Side-chain substitutions in a nanobody against YahA

Target, YahA: MTTKEEQKQIAVTILAQLGGRRFMAMTGSKNMLYDANWLRMDLAKNKSGANQLRITLQDNDTYKMEFYRFTLNRKTFDYKITEKANFEGIYADQLQSIFTEVTGMYTSL

Starting nanobody, numbered sequentially along the chain: QLQLQESGPGLVKPSETLSLTCTVSGGSISNGDYLWSWIRQPPGKGLEWIGHIYNNGTTDYNPSLENRVTISVDTSKNQFSLKLSSVTAADTAVYYCARFAIDLRSFTSSSYRGQGTLVTVSS

All structures and effects on binding here are computed from a prediction of the interface, not measured.

1. With Phe107Ser and Thr108Phe in CDR3, predicted association is disfavored relative to the starting design, which is the first template. Phe107 rests against target Ile81 and Glu83, while Thr108 only grazes Ile81. The variant cannot be placed reliably, so lost hydrophobic cover at 107 is only a plausible cause.

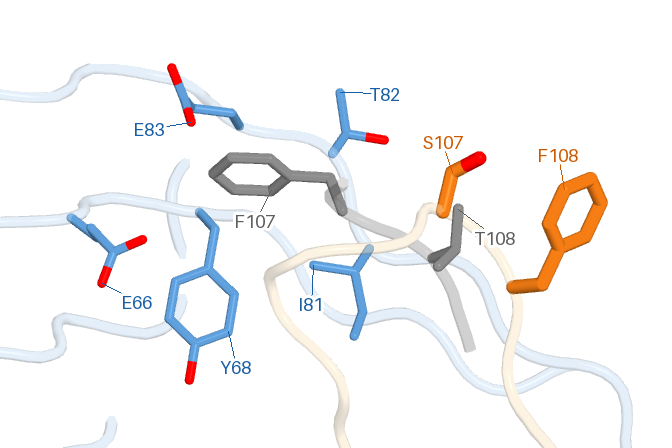
Phe107Ser and Thr108Phe near target Ile81 and Glu83, with old side chains gray, new ones orange and target residues blue. These views use one predicted model apiece and draw its polar contacts as dashes; the text counts only contacts that most of the models share.

2. Asp33Trp in CDR1 with Phe100Glu in CDR3 weakens predicted binding. Asp33 forms a salt bridge with target Arg54, and Phe100 lies against target Phe77, Asp78 and Tyr79. The new geometry is uncertain, but losing the bridge or bringing a carboxylate near Asp78 could each hurt.

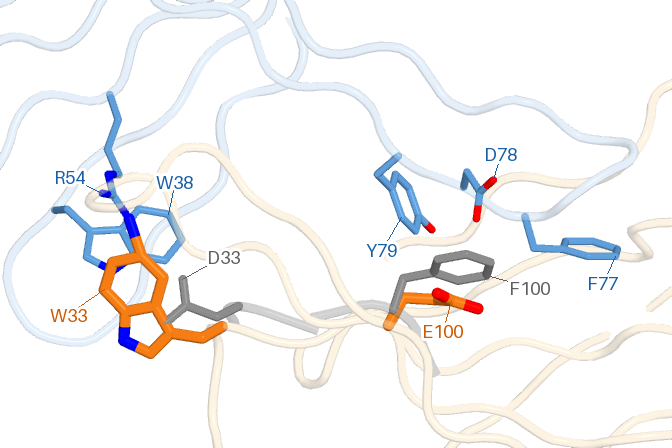
Asp33Trp and Phe100Glu with target Arg54, Phe77, Asp78 and Tyr79.

3. Given Gly32Leu in CDR1 and Leu104Lys in CDR3, modelled binding drops. Gly32 makes a backbone hydrogen bond to target Asp35, and Leu104 contacts target Arg54, Glu66, Tyr68 and Ile81. No dependable structure emerges, though bulk at 32 and a positive charge beside Arg54 are both suspects.

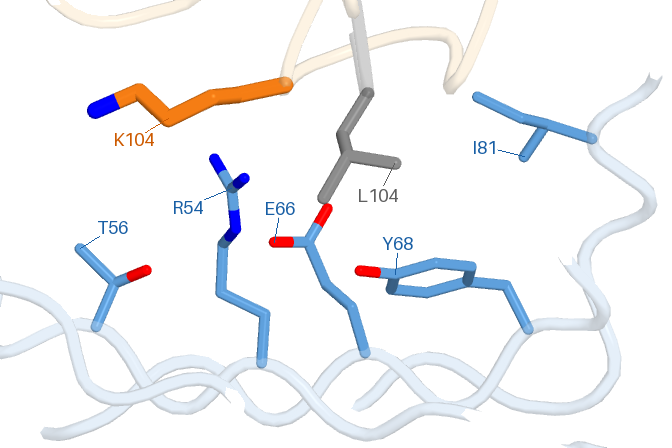
Leu104Lys with target Arg54, Glu66, Tyr68 and Ile81.

4. As a variant of the template, Ser111Gly in CDR3 is predicted to be about as effective a binder. Serine only brushes target Asp78 and glycine makes no lasting contact, so there seems little to lose. The template keeps serine.

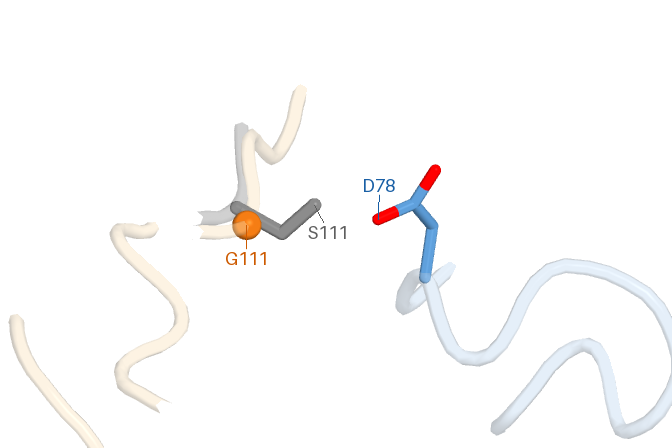
Ser111Gly beside target Asp78.

5. As for Tyr54Met in CDR2 with Leu104Thr, the nanobody is expected to end up binding worse. Its Tyr54 lies against target Leu33 and Arg40 and hydrogen-bonds to the latter. Methionine lacks that hydroxyl, and threonine offers less nonpolar surface than leucine. Either could matter, but the new contacts are unresolved.

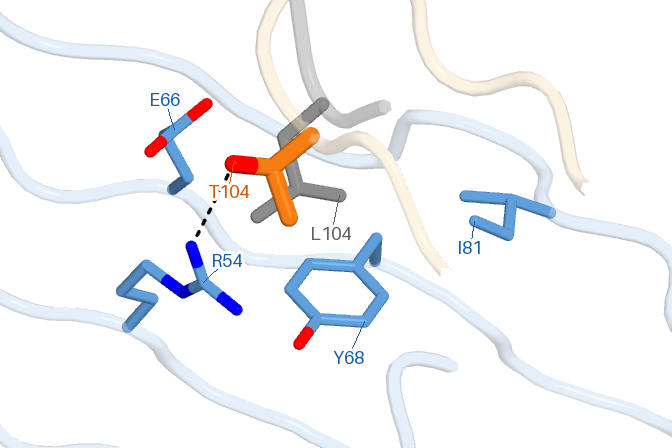
Leu104Thr among target Arg54, Glu66, Tyr68 and Ile81.

6. So, Phe100Leu with Ile102Thr versus the template: the variant is predicted to bind more weakly. Ile102 in CDR3 sits on target Phe70 and Ile81, a greasy patch that probably suits threonine poorly. The ring at 100 goes too, and without a trustworthy structure neither change can take the blame alone.

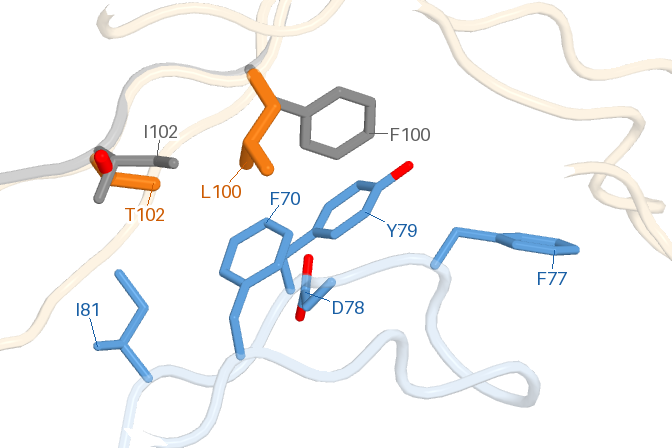
Phe100Leu and Ile102Thr with target Phe70, Phe77, Tyr79 and Ile81.

7. For the nanobody carrying Tyr54Glu and Phe100Thr, predicted association is favored over the template. Glu54 replaces tyrosine's packing and hydrogen bond with a salt bridge to target Arg40, despite the like charge of target Asp42 nearby. Thr100 keeps only target Tyr79 among phenylalanine's partners. Elsewhere, binder Asp33 gains contact with target Trp38 and its own bridge to Arg40, binder Trp49 reaches target Arg74, and binder Leu104 loses target Glu66. Charge pairing around Arg40 may explain the gain, though neither substitution is tested alone. Both enter the template.

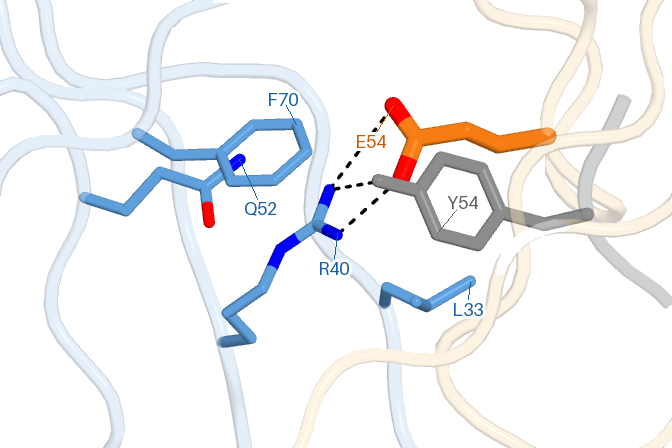
Tyr54Glu with target Leu33, Arg40, Gln52 and Phe70.

8. Glu54Asp with Leu104Phe greatly weakens computed binding. Aspartate keeps the charge but may be too short to bridge to target Arg40, while a rigid ring may not fit where Leu104 meets target Arg54 and Tyr68. The modelled complex is too uncertain to check either idea.

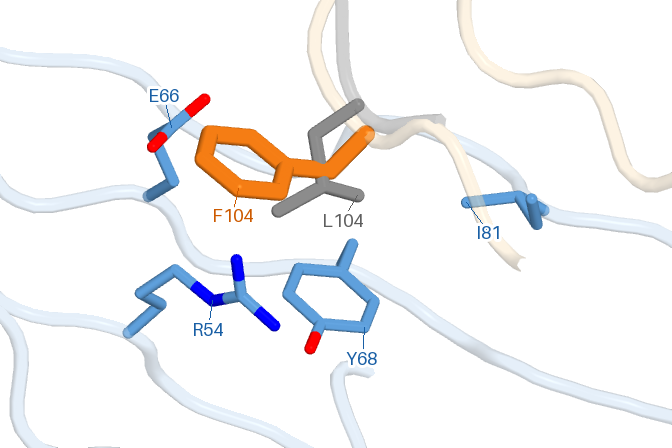
Leu104Phe with target Arg54, Glu66, Tyr68 and Ile81.

9. Predicted binding, given Gly32Ala and Ser109Arg, drops sharply. In the template, Gly32 bonds through its backbone to target Asp35, and Ser109 in CDR3 just skims target Tyr79. A methyl group might disturb the first site, or a long cation crowd the second, but no reliable arrangement is available to show it.

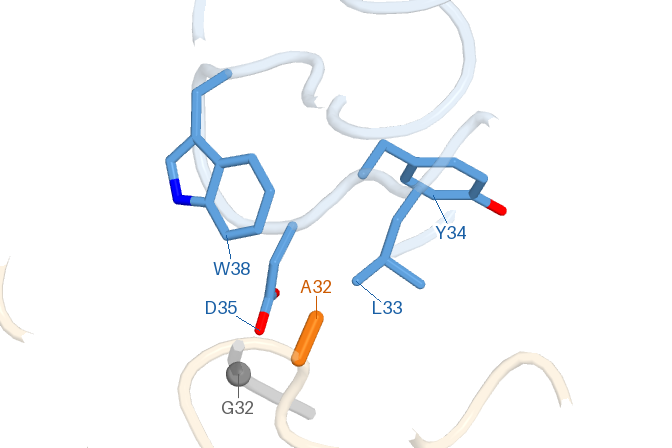
Gly32Ala beside target Leu33, Tyr34, Asp35 and Trp38.

10. The Leu104Ile variant is modelled as about as good a binder as the template. Isoleucine retains target Arg54 and Tyr68 and adds Glu66 and Ile81, while binder Arg105 comes near the like charge of target Lys64. A similarly sized aliphatic side chain appears acceptable here, yet the added contacts bring no clear benefit. Leucine stays.

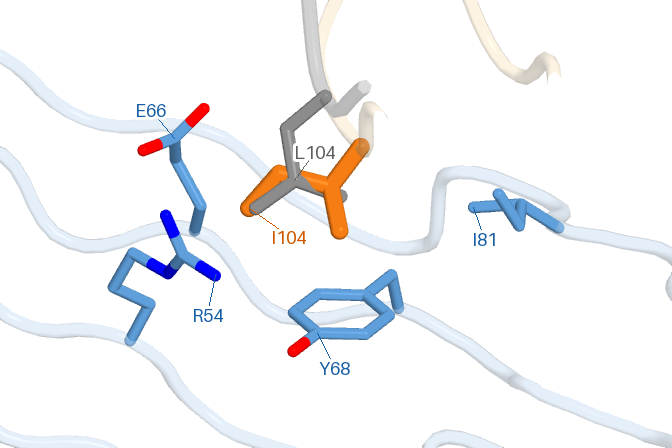
Leu104Ile among target Arg54, Glu66, Tyr68 and Ile81.

11. As for Leu35Ile in CDR1 with Phe107Leu, the nanobody ends up binding far better in the prediction. Ile35 keeps target Tyr79 but gives up Phe70, which binder Leu104 now touches. Leu107 keeps target Ile81 and exchanges Glu83 for Tyr68, a more natural partner for a hydrocarbon. Around target Phe77, binder Leu47 gains packing and Ser111 a hydrogen bond to the target backbone, while binder Ser37 loses contact. Binder Asp33 also lets go of target Trp38 and Arg40. The pair may seat the hydrophobic surfaces better overall, and both substitutions are carried forward.

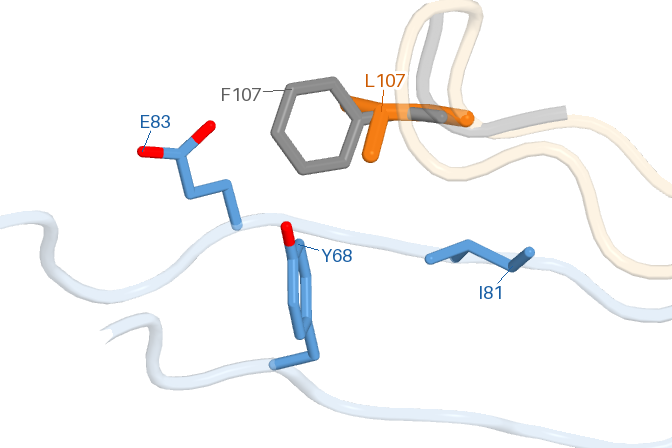
Phe107Leu with target Tyr68, Ile81 and Glu83.

12. Set against this template, Ile102Val with Thr108Pro is expected to bind much more weakly. Ile102 spans target Phe70, Tyr79 and Ile81, whereas Thr108 hardly meets Ile81. Valine could underfill that patch and proline could distort CDR3, although the variant has no well-defined placement to confirm this.

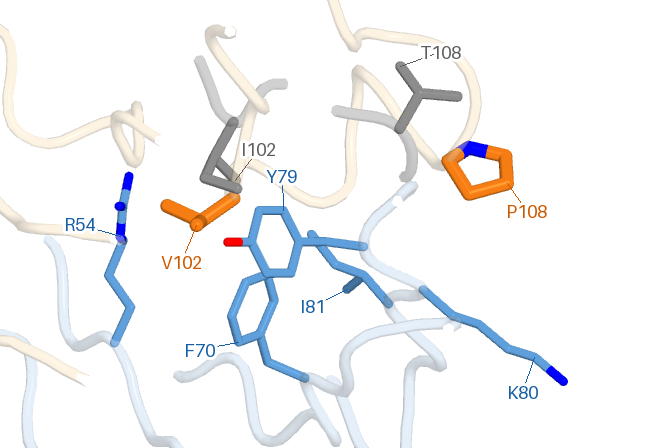
Ile102Val and Thr108Pro with target Phe70, Tyr79 and Ile81.

13. With Tyr61Trp in CDR2 and Leu104Arg, computed association is strongly disfavored. Neither residue at 61 makes a stable target contact. Arg104 retains leucine's packing against target Arg54, Tyr68 and Phe70 and adds a hydrogen bond to Gln52, but its charge lands near target Arg40 and Arg54. Repulsion is the likeliest reading, though an indirect effect of Trp61 remains possible.

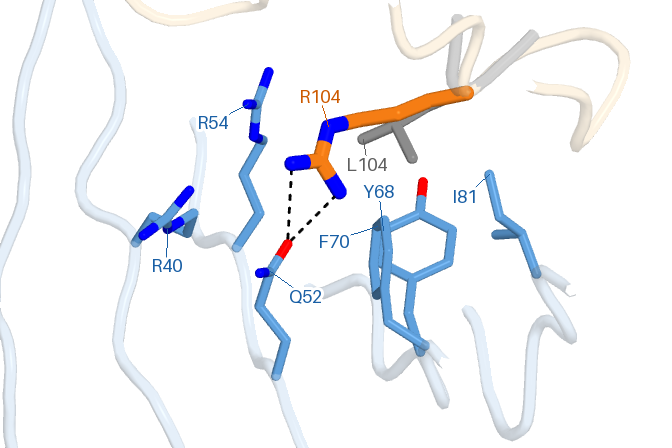
Leu104Arg with target Arg40, Gln52, Arg54, Tyr68 and Phe70.

14. Ser111Phe strengthens predicted binding. Serine's hydrogen bond to the backbone of target Phe77 gives way to packing against that residue. This lone substitution earns the credit, probably because an aromatic ring buries more nonpolar surface there. It joins the template.

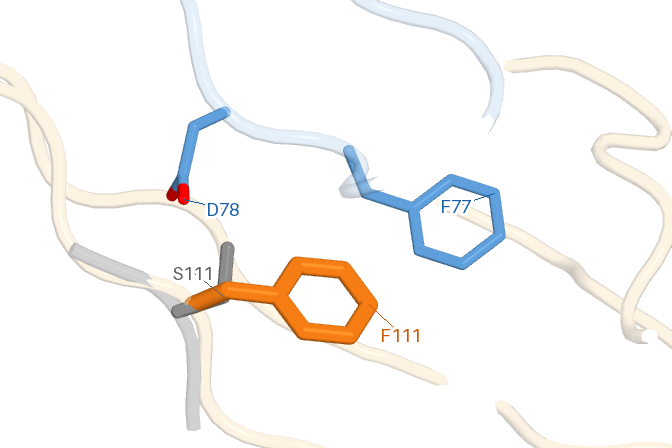
Ser111Phe beside target Phe77 and Asp78.

15. Given Gly32Gln and Leu104His, modelled binding falls steeply. Gln32 touches target Leu33, Asp35 and Trp38 but lacks glycine's backbone bond, and binder Asn56 loses its hydrogen bond to the backbone of target Met32. His104 hydrogen-bonds to target Arg54 and keeps Phe70 but leaves Tyr68. The new contacts apparently fail to repay these losses.

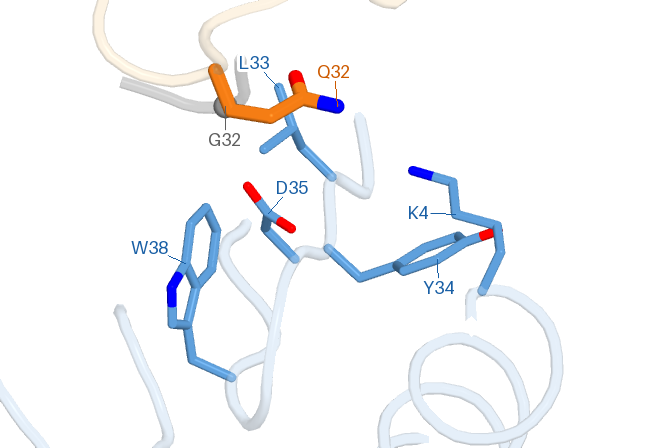
Gly32Gln with target Leu33, Asp35 and Trp38.

16. As a variant of the template, Gly32Lys is predicted to be a far weaker binder. Lysine lies against target Leu33 and Asp35 and hydrogen-bonds to the backbone of Tyr34. However, the backbone bond to Asp35 disappears, as does the bond from binder Asn56 to target Met32. Position 32 is isolated here, suggesting that a side chain upsets the close approach glycine allows.

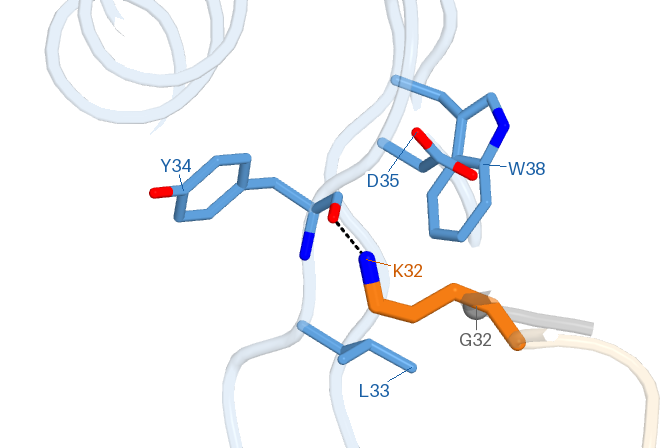
Gly32Lys with target Leu33, Tyr34, Asp35 and Trp38.

The best design overall is variant 14, which carries Leu35Ile, Tyr54Glu, Phe100Thr, Phe107Leu and Ser111Phe and is predicted to bind far better than the start.

Its sequence: QLQLQESGPGLVKPSETLSLTCTVSGGSISNGDYIWSWIRQPPGKGLEWIGHIENNGTTDYNPSLENRVTISVDTSKNQFSLKLSSVTAADTAVYYCARTAIDLRSLTSSFYRGQGTLVTVSS

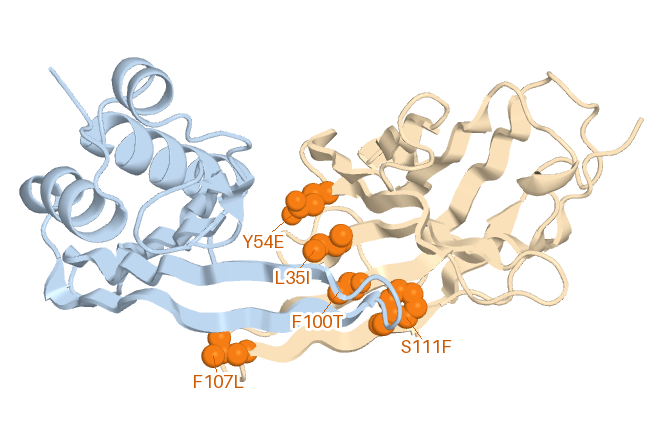
The final complex, with YahA pale blue, the nanobody pale orange and side chains that differ from the start as orange spheres.

The predictions favor a binder that covers YahA's hydrophobic strand residues Tyr68, Phe70, Tyr79 and Ile81 with medium-sized aliphatic side chains, here Ile35, Ile102, Leu107 and leucine or isoleucine at 104. Binder Thr100 also rests on Tyr79, while His52 and Ser109 hydrogen-bond to it. Target Phe77 is best served by an aromatic residue at 111 alongside framework Ile39, Leu47 and Trp49.

On the polar side, they favor acidic partners for the target's arginines, with binder Glu54 facing Arg40 and binder Asp33 facing Arg54, and glycine at 32 for the backbone bond to target Asp35. They argue against any of the tested side chains at 32, positive, polar or aromatic residues at 104, and smaller residues at 102, although all of these warnings except that against Lys32 rest on paired substitutions.